Mutating a nanobody against a polymerase nucleotidyl transferase domain

The target was a polymerase nucleotidyl transferase domain-containing protein from Planctomycetia, possibly a single domain of it. The binder was a nanobody of 114 residues, and both chains were numbered sequentially, without an antibody scheme.

Target sequence: MLPQFDENGYLPPGIHRCEVDEIVKRFGTGSPEREVETQELLDFIEWARRAGIRRLVINGSFATGKAAPNDVDIVVLPGADYPRGENACTEEESRWPFLQIVVAVDDDDLQTWALEDFGTDRTQLKKGVVEVSL

Starting nanobody: QVQLQESGGGLVQAGGSLRLSCAASGSIDDRDAVGWYRQAPGKQREFVAISGKHGTLYAGSVKGRFTISRDNAKNTVYLQMNSLEPEDTAVYYCNVDRRLADYWGQGTQVTVSA

Predicted structure:
Amino acid sequence: MLPQFDENGYLPPGIHRCEVDEIVKRFGTGSPEREVETQELLDFIEWARRAGIRRLVINGSFATGKAAPNDVDIVVLPGADYPRGENACTEEESRWPFLQIVVAVDDDDLQTWALEDFGTDRTQLKKGVVEVSL
Amino acid sequence: QVQLQESGGGLVQAGGSLRLSCAASGSIDDRDAVGWYRQAPGKQREFVAISGKHGTLYAGSVKGRFTISRDNAKNTVYLQMNSLEPEDTAVYYCNVDRRLADYWGQGTQVTVSA
């Protein structure tokens, strides 16, 4: 279960693992933006499972108490079975218009994205991020 | 939206070195994963190297011999290939992975003679 938001609307610093149902319950309502973003996120998670993505971390204002975030920041780590170089995604960048997706190349790259690039706001305040169980 | 052009291929004797360059027409930034793939005649295209913001991954067959690098200010990706073997003979393709959309160059031929 995800912890409560702090006074800034952030999860405590770190990577918090949870199931997709908890993401929907915690982040999927409260505005039309969140409802649309969540529907795209669910579609993407199903694709990621089939594609062989090993880790998926949700970041940015979506993973906060902000009422109407404009997009969902995501970093993924492909697994060993991910079909690199075989048109793993044959669709254009616009398949998931509300998702800002970064592809990490190894665990260290993913962890640095999650804890440093996404785990710190513009004022250098630390915040938590959410990893979806795949 | 990103056009890629490789250069630097050619013929080299085994044990030699080559440096491939890949010029991008659009901006490459820290969110893009950049990479190199290769395809030998009659074989499927295979992974060689990929570089993200905080990490780099190599195919086992080239690790220790090849080095990927990037210069985002010049929108250029490089592959330094050392200790080349005849089995490295292939067309080498530059790749940019932006938001799971792959962009490819047209390829440059590398031929390693015994």
């Amino acid at each position: 279960m995800l912890p409560q938001f702090d006074e800034n609307g952030y999860l405590p610093p770190g990577i918090h693992r949870c199931e997709v149902d908890e993401i929907v319950k915690r982040f999927g309502t409260g505005s039309p933006e969140r409802e649309v973003e969540t529907q795209e996120l669910l579609d993407f998670i199903e694709w990621a499972r089939r594609a062989g993505i090993r880790r998926l971390v949700i970041n940015g204002s979506f993973a906060t108490g902000k009422a109407a975030p404009n997009d969902v920041d995501i970093v993924v780590l492909p697994g060993a079975d991910y079909p690199r170089g075989e048109n793993a995604c044959t669709e254009e960048e616009s398949r998931w218009p509300f998702l800002q997706i970064v592809v990490a190349v190894d665990d260290d790259d993913l962890q640095t994205w999650a804890l440093e690039d996404f785990g710190t706001d513009r004022t250098q305040l630390k915040k938590g991020v959410v990893e979806v169980s795949l | 939206q990103v056009q890629l052009q490789e250069s630097g291929g050619g013929l080299v004797q085994a044990g030699g070195s080559l440096r491939l360059s890949c010029a991008a027409s659009g901006s490459i930034d820290d969110r893009d994963a950049v990479g190199w793939y290769r395809q030998a005649p009659g074989k499927q295209r295979e992974f060689v190297a990929i570089s993200g913001k905080h990490g780099t991954l190599y195919a086992g067959s080239v690790k220790g011999r090849f080095t990927i690098s990037r210069d985002n200010a010049k929108n250029t990706v490089y592959l330094q290939m050392n200790s080349l073997e005849p089995e490295d003979t292939a067309v080498y393709y530059c790749n940019v992975d932006r938001r799971l959309a792959d962009y490819w160059g047209q390829g440059t031929q590398v031929t390693v003679s015994a």

The site on the target included a hydrophobic patch (Phe44, Trp47, Ile101 and Val103), an acidic helix (Asp109, Trp113 and Asp117) and a loop around Arg84. The starting nanobody set Leu100 of CDR3 against the patch, Lys53 and His54 of CDR2 against the helix, and framework residues Tyr37 and Trp104 against the loop. Every structure and binding outcome described here was computed, not measured. Each mutant was made from, and compared with, the best design so far, called the parent.

1. Asp102Gln, in CDR3, was predicted to bind more tightly and became the parent. The aspartate had only grazed target Asn87 and Cys89, whereas the glutamine hydrogen-bonded to target Tyr82 and the Pro83 backbone and rested against Ala88. The longer, neutral side chain probably suited this loop better. Elsewhere, binder Arg98 gained a salt bridge to target Glu93, and binder Tyr37 a hydrogen bond to target Arg84.

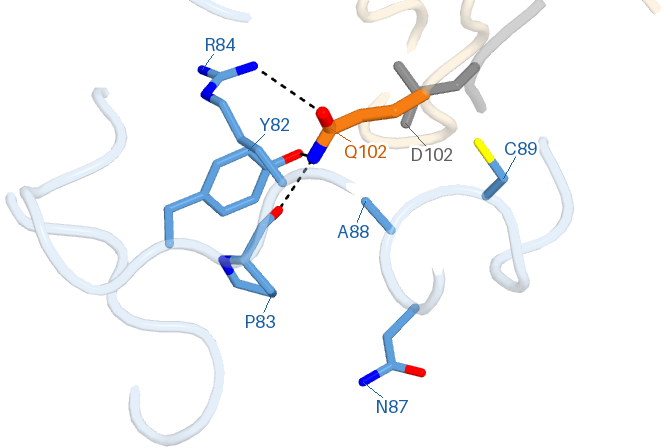
Asp102Gln, with the old side chain in gray, the new one in orange, and target residues including Tyr82, Pro83 and Ala88 in blue. Only one of the repeated predictions is pictured each time, with dashes for its possible hydrogen bonds; the text follows the consensus of the predictions, so the two can differ.

2. Asp97Asn, in CDR3, gave a far poorer predicted binder and was discarded. The aspartate had formed a salt bridge with target Arg84 and a hydrogen bond with Tyr82. With asparagine, the nanobody adopted a different pose, placing this residue against target Val102 and Val103. Since the two side chains are nearly the same size, the lost charge was the likely cause.

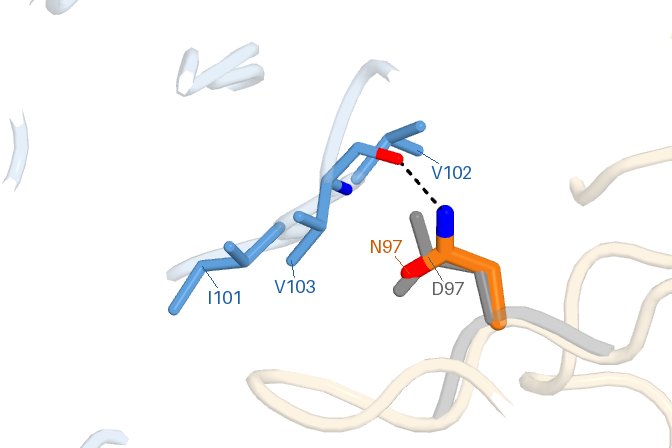
Asp97Asn beside target Ile101, Val102 and Val103, with the old binder laid onto the new pose.

3. The CDR3 mutant Leu100Pro was predicted to bind more weakly and was set aside. Leucine had nestled against the target's hydrophobic patch and Tyr82, but proline reached only Trp96. Neighboring binder Arg99 also lost its hydrogen bonds to the target backbone. Proline was probably too short to cover the patch, and its ring may have constrained the loop.

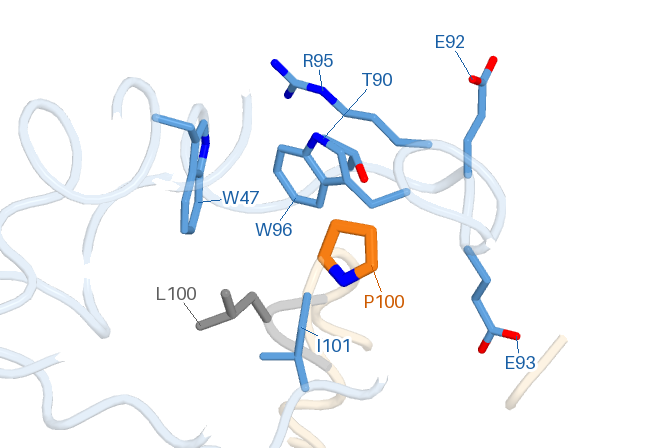
Leu100Pro with target residues including Trp47, Trp96 and Ile101.

4. Gly52Glu and Gly55Asp, made together in CDR2, produced a much poorer predicted binder, and neither was kept. Both glycines had lain close to target Val105 and Asp109, and the mutant could not be placed reliably on the target. Crowding or repulsion by the acidic surface could have been responsible, but the effects of the two mutations could not be separated.

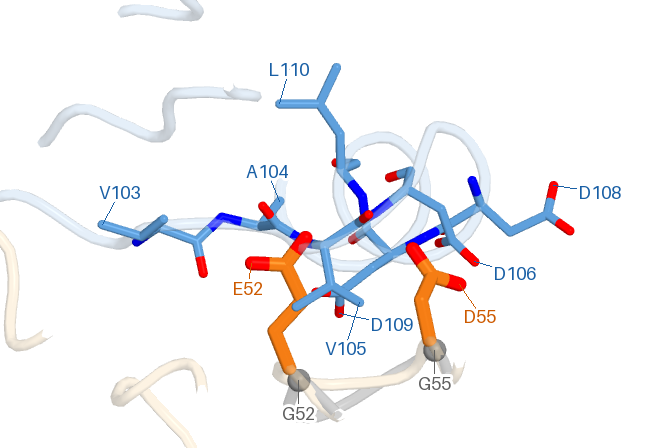
Gly52Glu and Gly55Asp laid onto the parent's pose, near target Val105, Asp106 and Asp109.

5. Leu100Phe, in CDR3, left predicted binding about the same, so leucine stayed. The ring retained most of the hydrophobic contacts, giving up target Ile101 while reaching Ile53 and Val76. The patch apparently accepted either large nonpolar side chain, with no net reward for extra bulk.

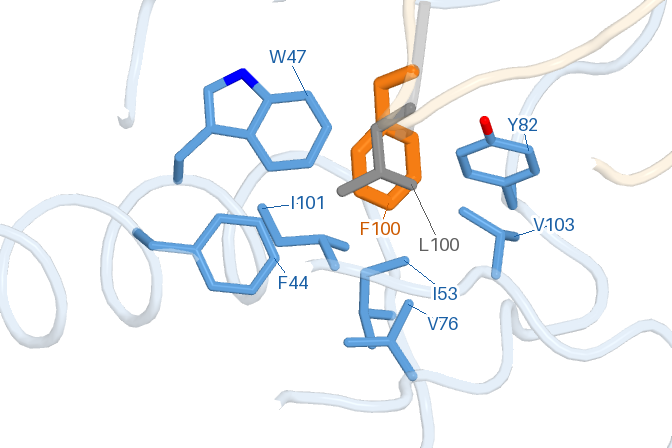
Leu100Phe among target residues including Phe44, Trp47, Ile53 and Val76.

6. With His54Arg in CDR2, the nanobody was predicted to bind far more weakly, and histidine was retained. It had lain against target Asp109, Thr112 and Trp113 and hydrogen-bonded to Asp117. Arginine yielded no dependable pose despite the nearby acids, suggesting that the compact ring's fit mattered more than positive charge.

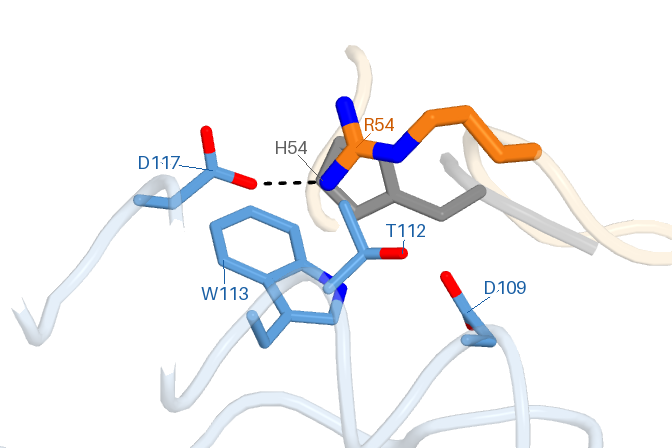
His54Arg with target Asp109, Thr112, Trp113 and Asp117.

7. Combining Arg31Met in CDR1 with Asn95Gln in CDR3 made a far poorer predicted binder, which was dropped. In the parent, the arginine had leaned on target Val102 and the asparagine had just brushed target Arg84. The mutant had no reliable pose. These modest contacts did not explain so large a loss, and neither mutation could be blamed individually.

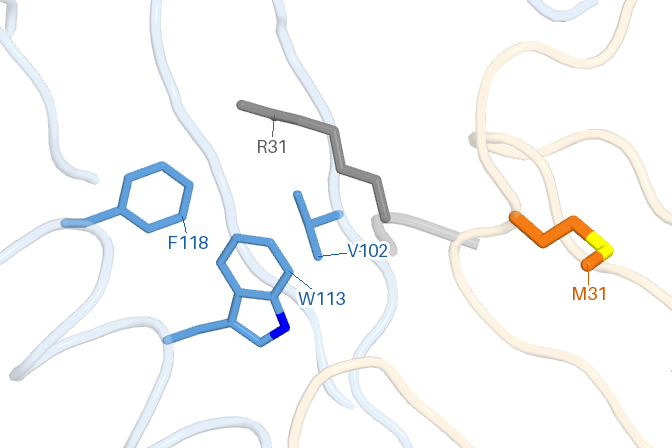
Arg31Met laid onto the parent's pose, with target Val102, Trp113 and Phe118.

8. Arg98Val, in CDR3, was predicted to bind much more weakly and was rejected. Arginine had formed a salt bridge with target Glu93, whereas the short, nonpolar valine found no lasting partner. Binder Arg99 also lost hydrogen bonds to the backbone of target Glu93 and Trp96, so the arginine may have helped to position its neighbors.

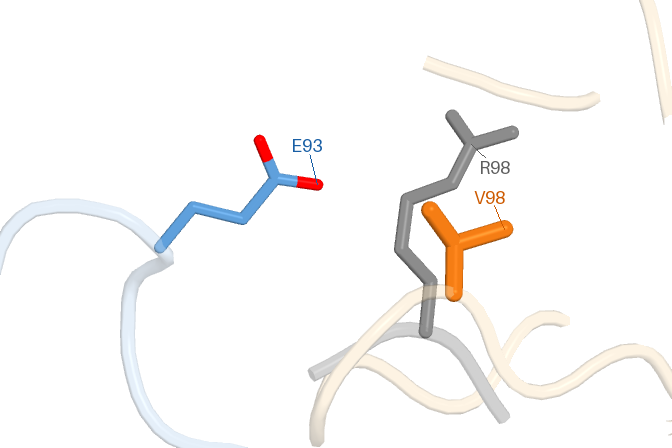
Arg98Val beside target Glu93.

9. The CDR3 mutation Gln102Thr gave a much poorer predicted binder, and glutamine remained. Threonine lost the hydrogen bonds to target Tyr82 and Pro83 and only skimmed Cys89, while binder Tyr37 lost contact with target Arg84. Like the original aspartate, threonine was probably too short to engage the target loop.

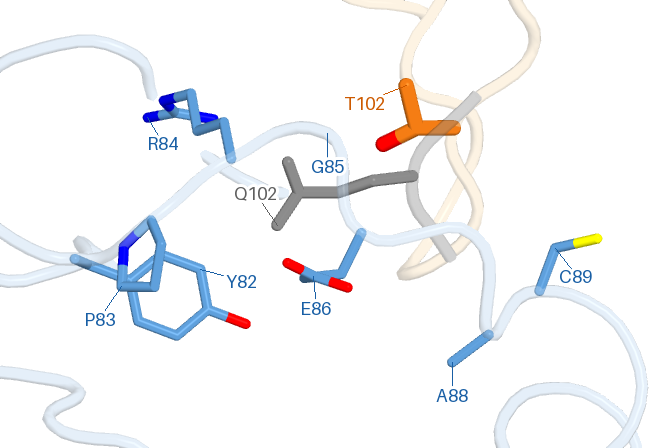
Gln102Thr with target residues including Tyr82, Pro83, Arg84 and Cys89.

10. Asn95Asp, in CDR3, was predicted to bind more weakly and was not kept. The asparagine had been at the fringe of target Arg84, yet the new carboxylate made no stable target contact, and binder Tyr37 lost its hydrogen bond to that arginine. Placing an opposite charge nearby was evidently not enough to create a salt bridge.

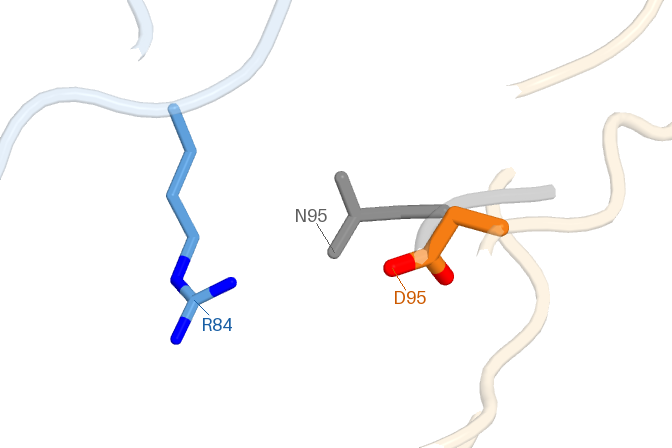
Asn95Asp near target Arg84.

11. Asp97Glu, in CDR3, gave a better predicted binder, which became the parent. Glutamate stayed against target Val103, although this model lacked the aspartate's bonds to Tyr82 and Arg84, as well as the salt bridge from binder Arg98 to target Glu93. In exchange, binder Ala101 formed a backbone hydrogen bond with target Glu91, and binder Leu100 and Tyr37 met target Trp96 and Gly85, respectively. The longer side chain may have let CDR3 resettle while preserving the charge that asparagine had removed.

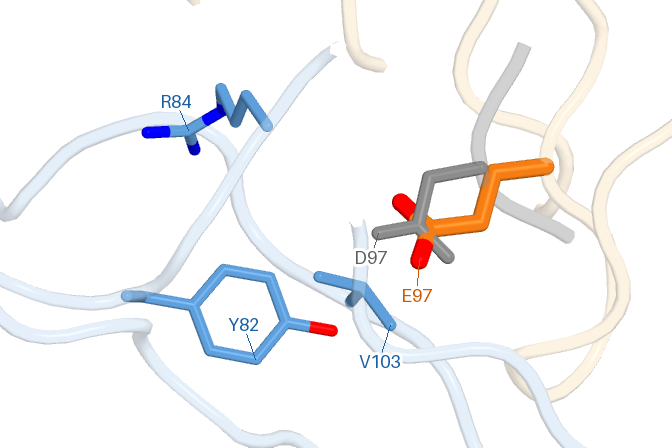
Asp97Glu with target Tyr82, Arg84 and Val103.

12. The mutant carrying Gly55Ser in CDR2 and Ala101Val in CDR3 was predicted to bind more tightly, and both mutations were carried forward. Where glycine had made little contact, serine hydrogen-bonded to target Asp106 and the Asp109 backbone. Valine lost the alanine's backbone bond to target Glu91 and touched the loop only lightly, while the backbone of binder Gln102 gained a bond to target Asn87. A small hydroxyl donor plausibly suited the acidic surface, but neither mutation was tested alone.

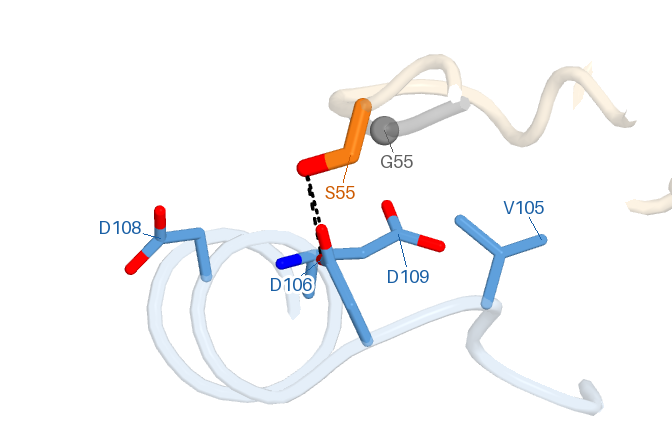
Gly55Ser with target Val105, Asp106, Asp108 and Asp109.

13. Ala33Ile, in CDR1, made no appreciable difference to predicted binding, and the parent stood. Isoleucine pressed against target Val103 and Val105, which alanine had scarcely reached. The contacts did not show why this added hydrophobic packing brought no benefit.

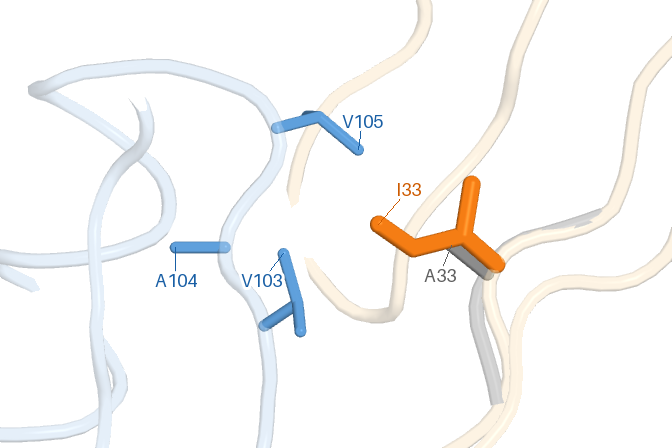
Ala33Ile beside target Val103, Ala104 and Val105.

14. The CDR1 mutant Asp30Glu was predicted to bind about as tightly as the parent and was not adopted. Either acid made only glancing contact with target Trp113, although binder Ser55 lost its packing against target Asp109. The position seemed too peripheral for a conservative mutation to matter.

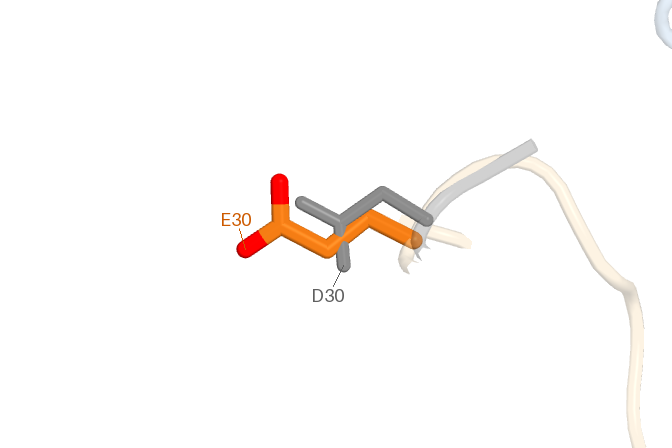
Asp30Glu, with no target residue close enough to be drawn.

15. Gly52Phe, in CDR2, produced a far poorer predicted binder and was discarded. Glycine had sat just within reach of target Val105 and Asp109, and with phenylalanine no convincing complex emerged. There was probably no room for a ring.

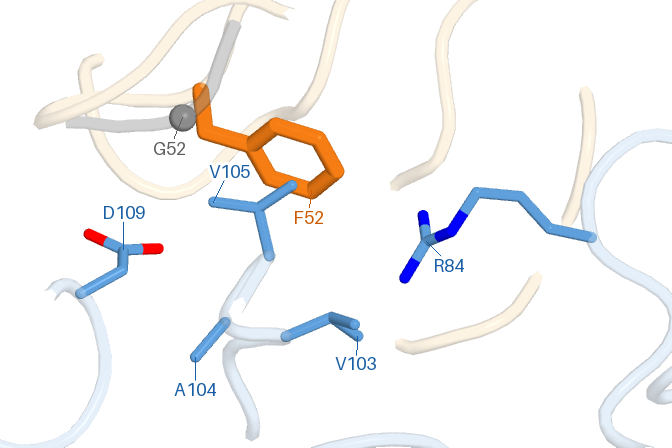
Gly52Phe with target residues including Val103, Val105 and Asp109.

16. Gly52Trp, at the same CDR2 position, was predicted to bind far more weakly, so glycine stayed beside target Val105 and Asp109. Again the pose could not be assigned with confidence. The result suggested that this position needed either the small size of glycine or its backbone flexibility.

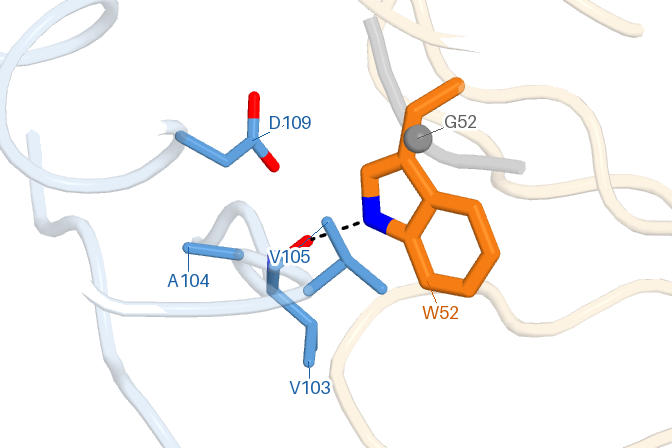
Gly52Trp with target Val103, Ala104, Val105 and Asp109.

The best design was mutant 12, which carried Gly55Ser, Asp97Glu, Ala101Val and Asp102Gln. It was a far better predicted binder than the starting nanobody, and its interface was modelled with confidence.

Final nanobody: QVQLQESGGGLVQAGGSLRLSCAASGSIDDRDAVGWYRQAPGKQREFVAISGKHSTLYAGSVKGRFTISRDNAKNTVYLQMNSLEPEDTAVYYCNVERRLVQYWGQGTQVTVSA

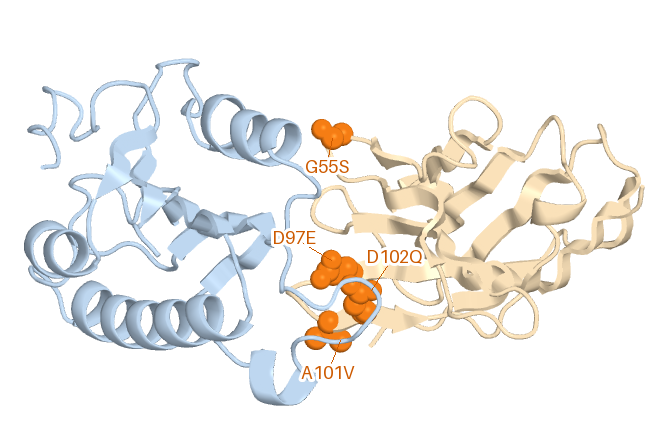
The final complex, with the target in pale blue, the binder in pale orange, and side chains that differ from the start as orange spheres.

Against this target, the predictions favored a large nonpolar residue, leucine or phenylalanine, at binder position 100 to cover the patch around target Phe44, Trp47 and Val103. Beside it, binder Arg99 hydrogen-bonded to the backbone of target Trp96 and Leu99. They also favored arginine over valine at binder position 98, glutamine at 102 to reach the target loop, and an acid at 97, preferably glutamate, which in the final model hydrogen-bonded to target Tyr82.

Along the acidic helix, the favored design held target Trp113 and Asp117 with binder Lys53 and His54, and kept glycine at binder position 52. Binder Ser55, introduced together with Val101, added hydrogen bonds to target Asp106 and Asp109. The predictions argued against bulk at binder position 52, acids at 52 and 55 together, arginine at 54, aspartate at 95, loss of the charge at 97, proline at 100 and shorter side chains at 102.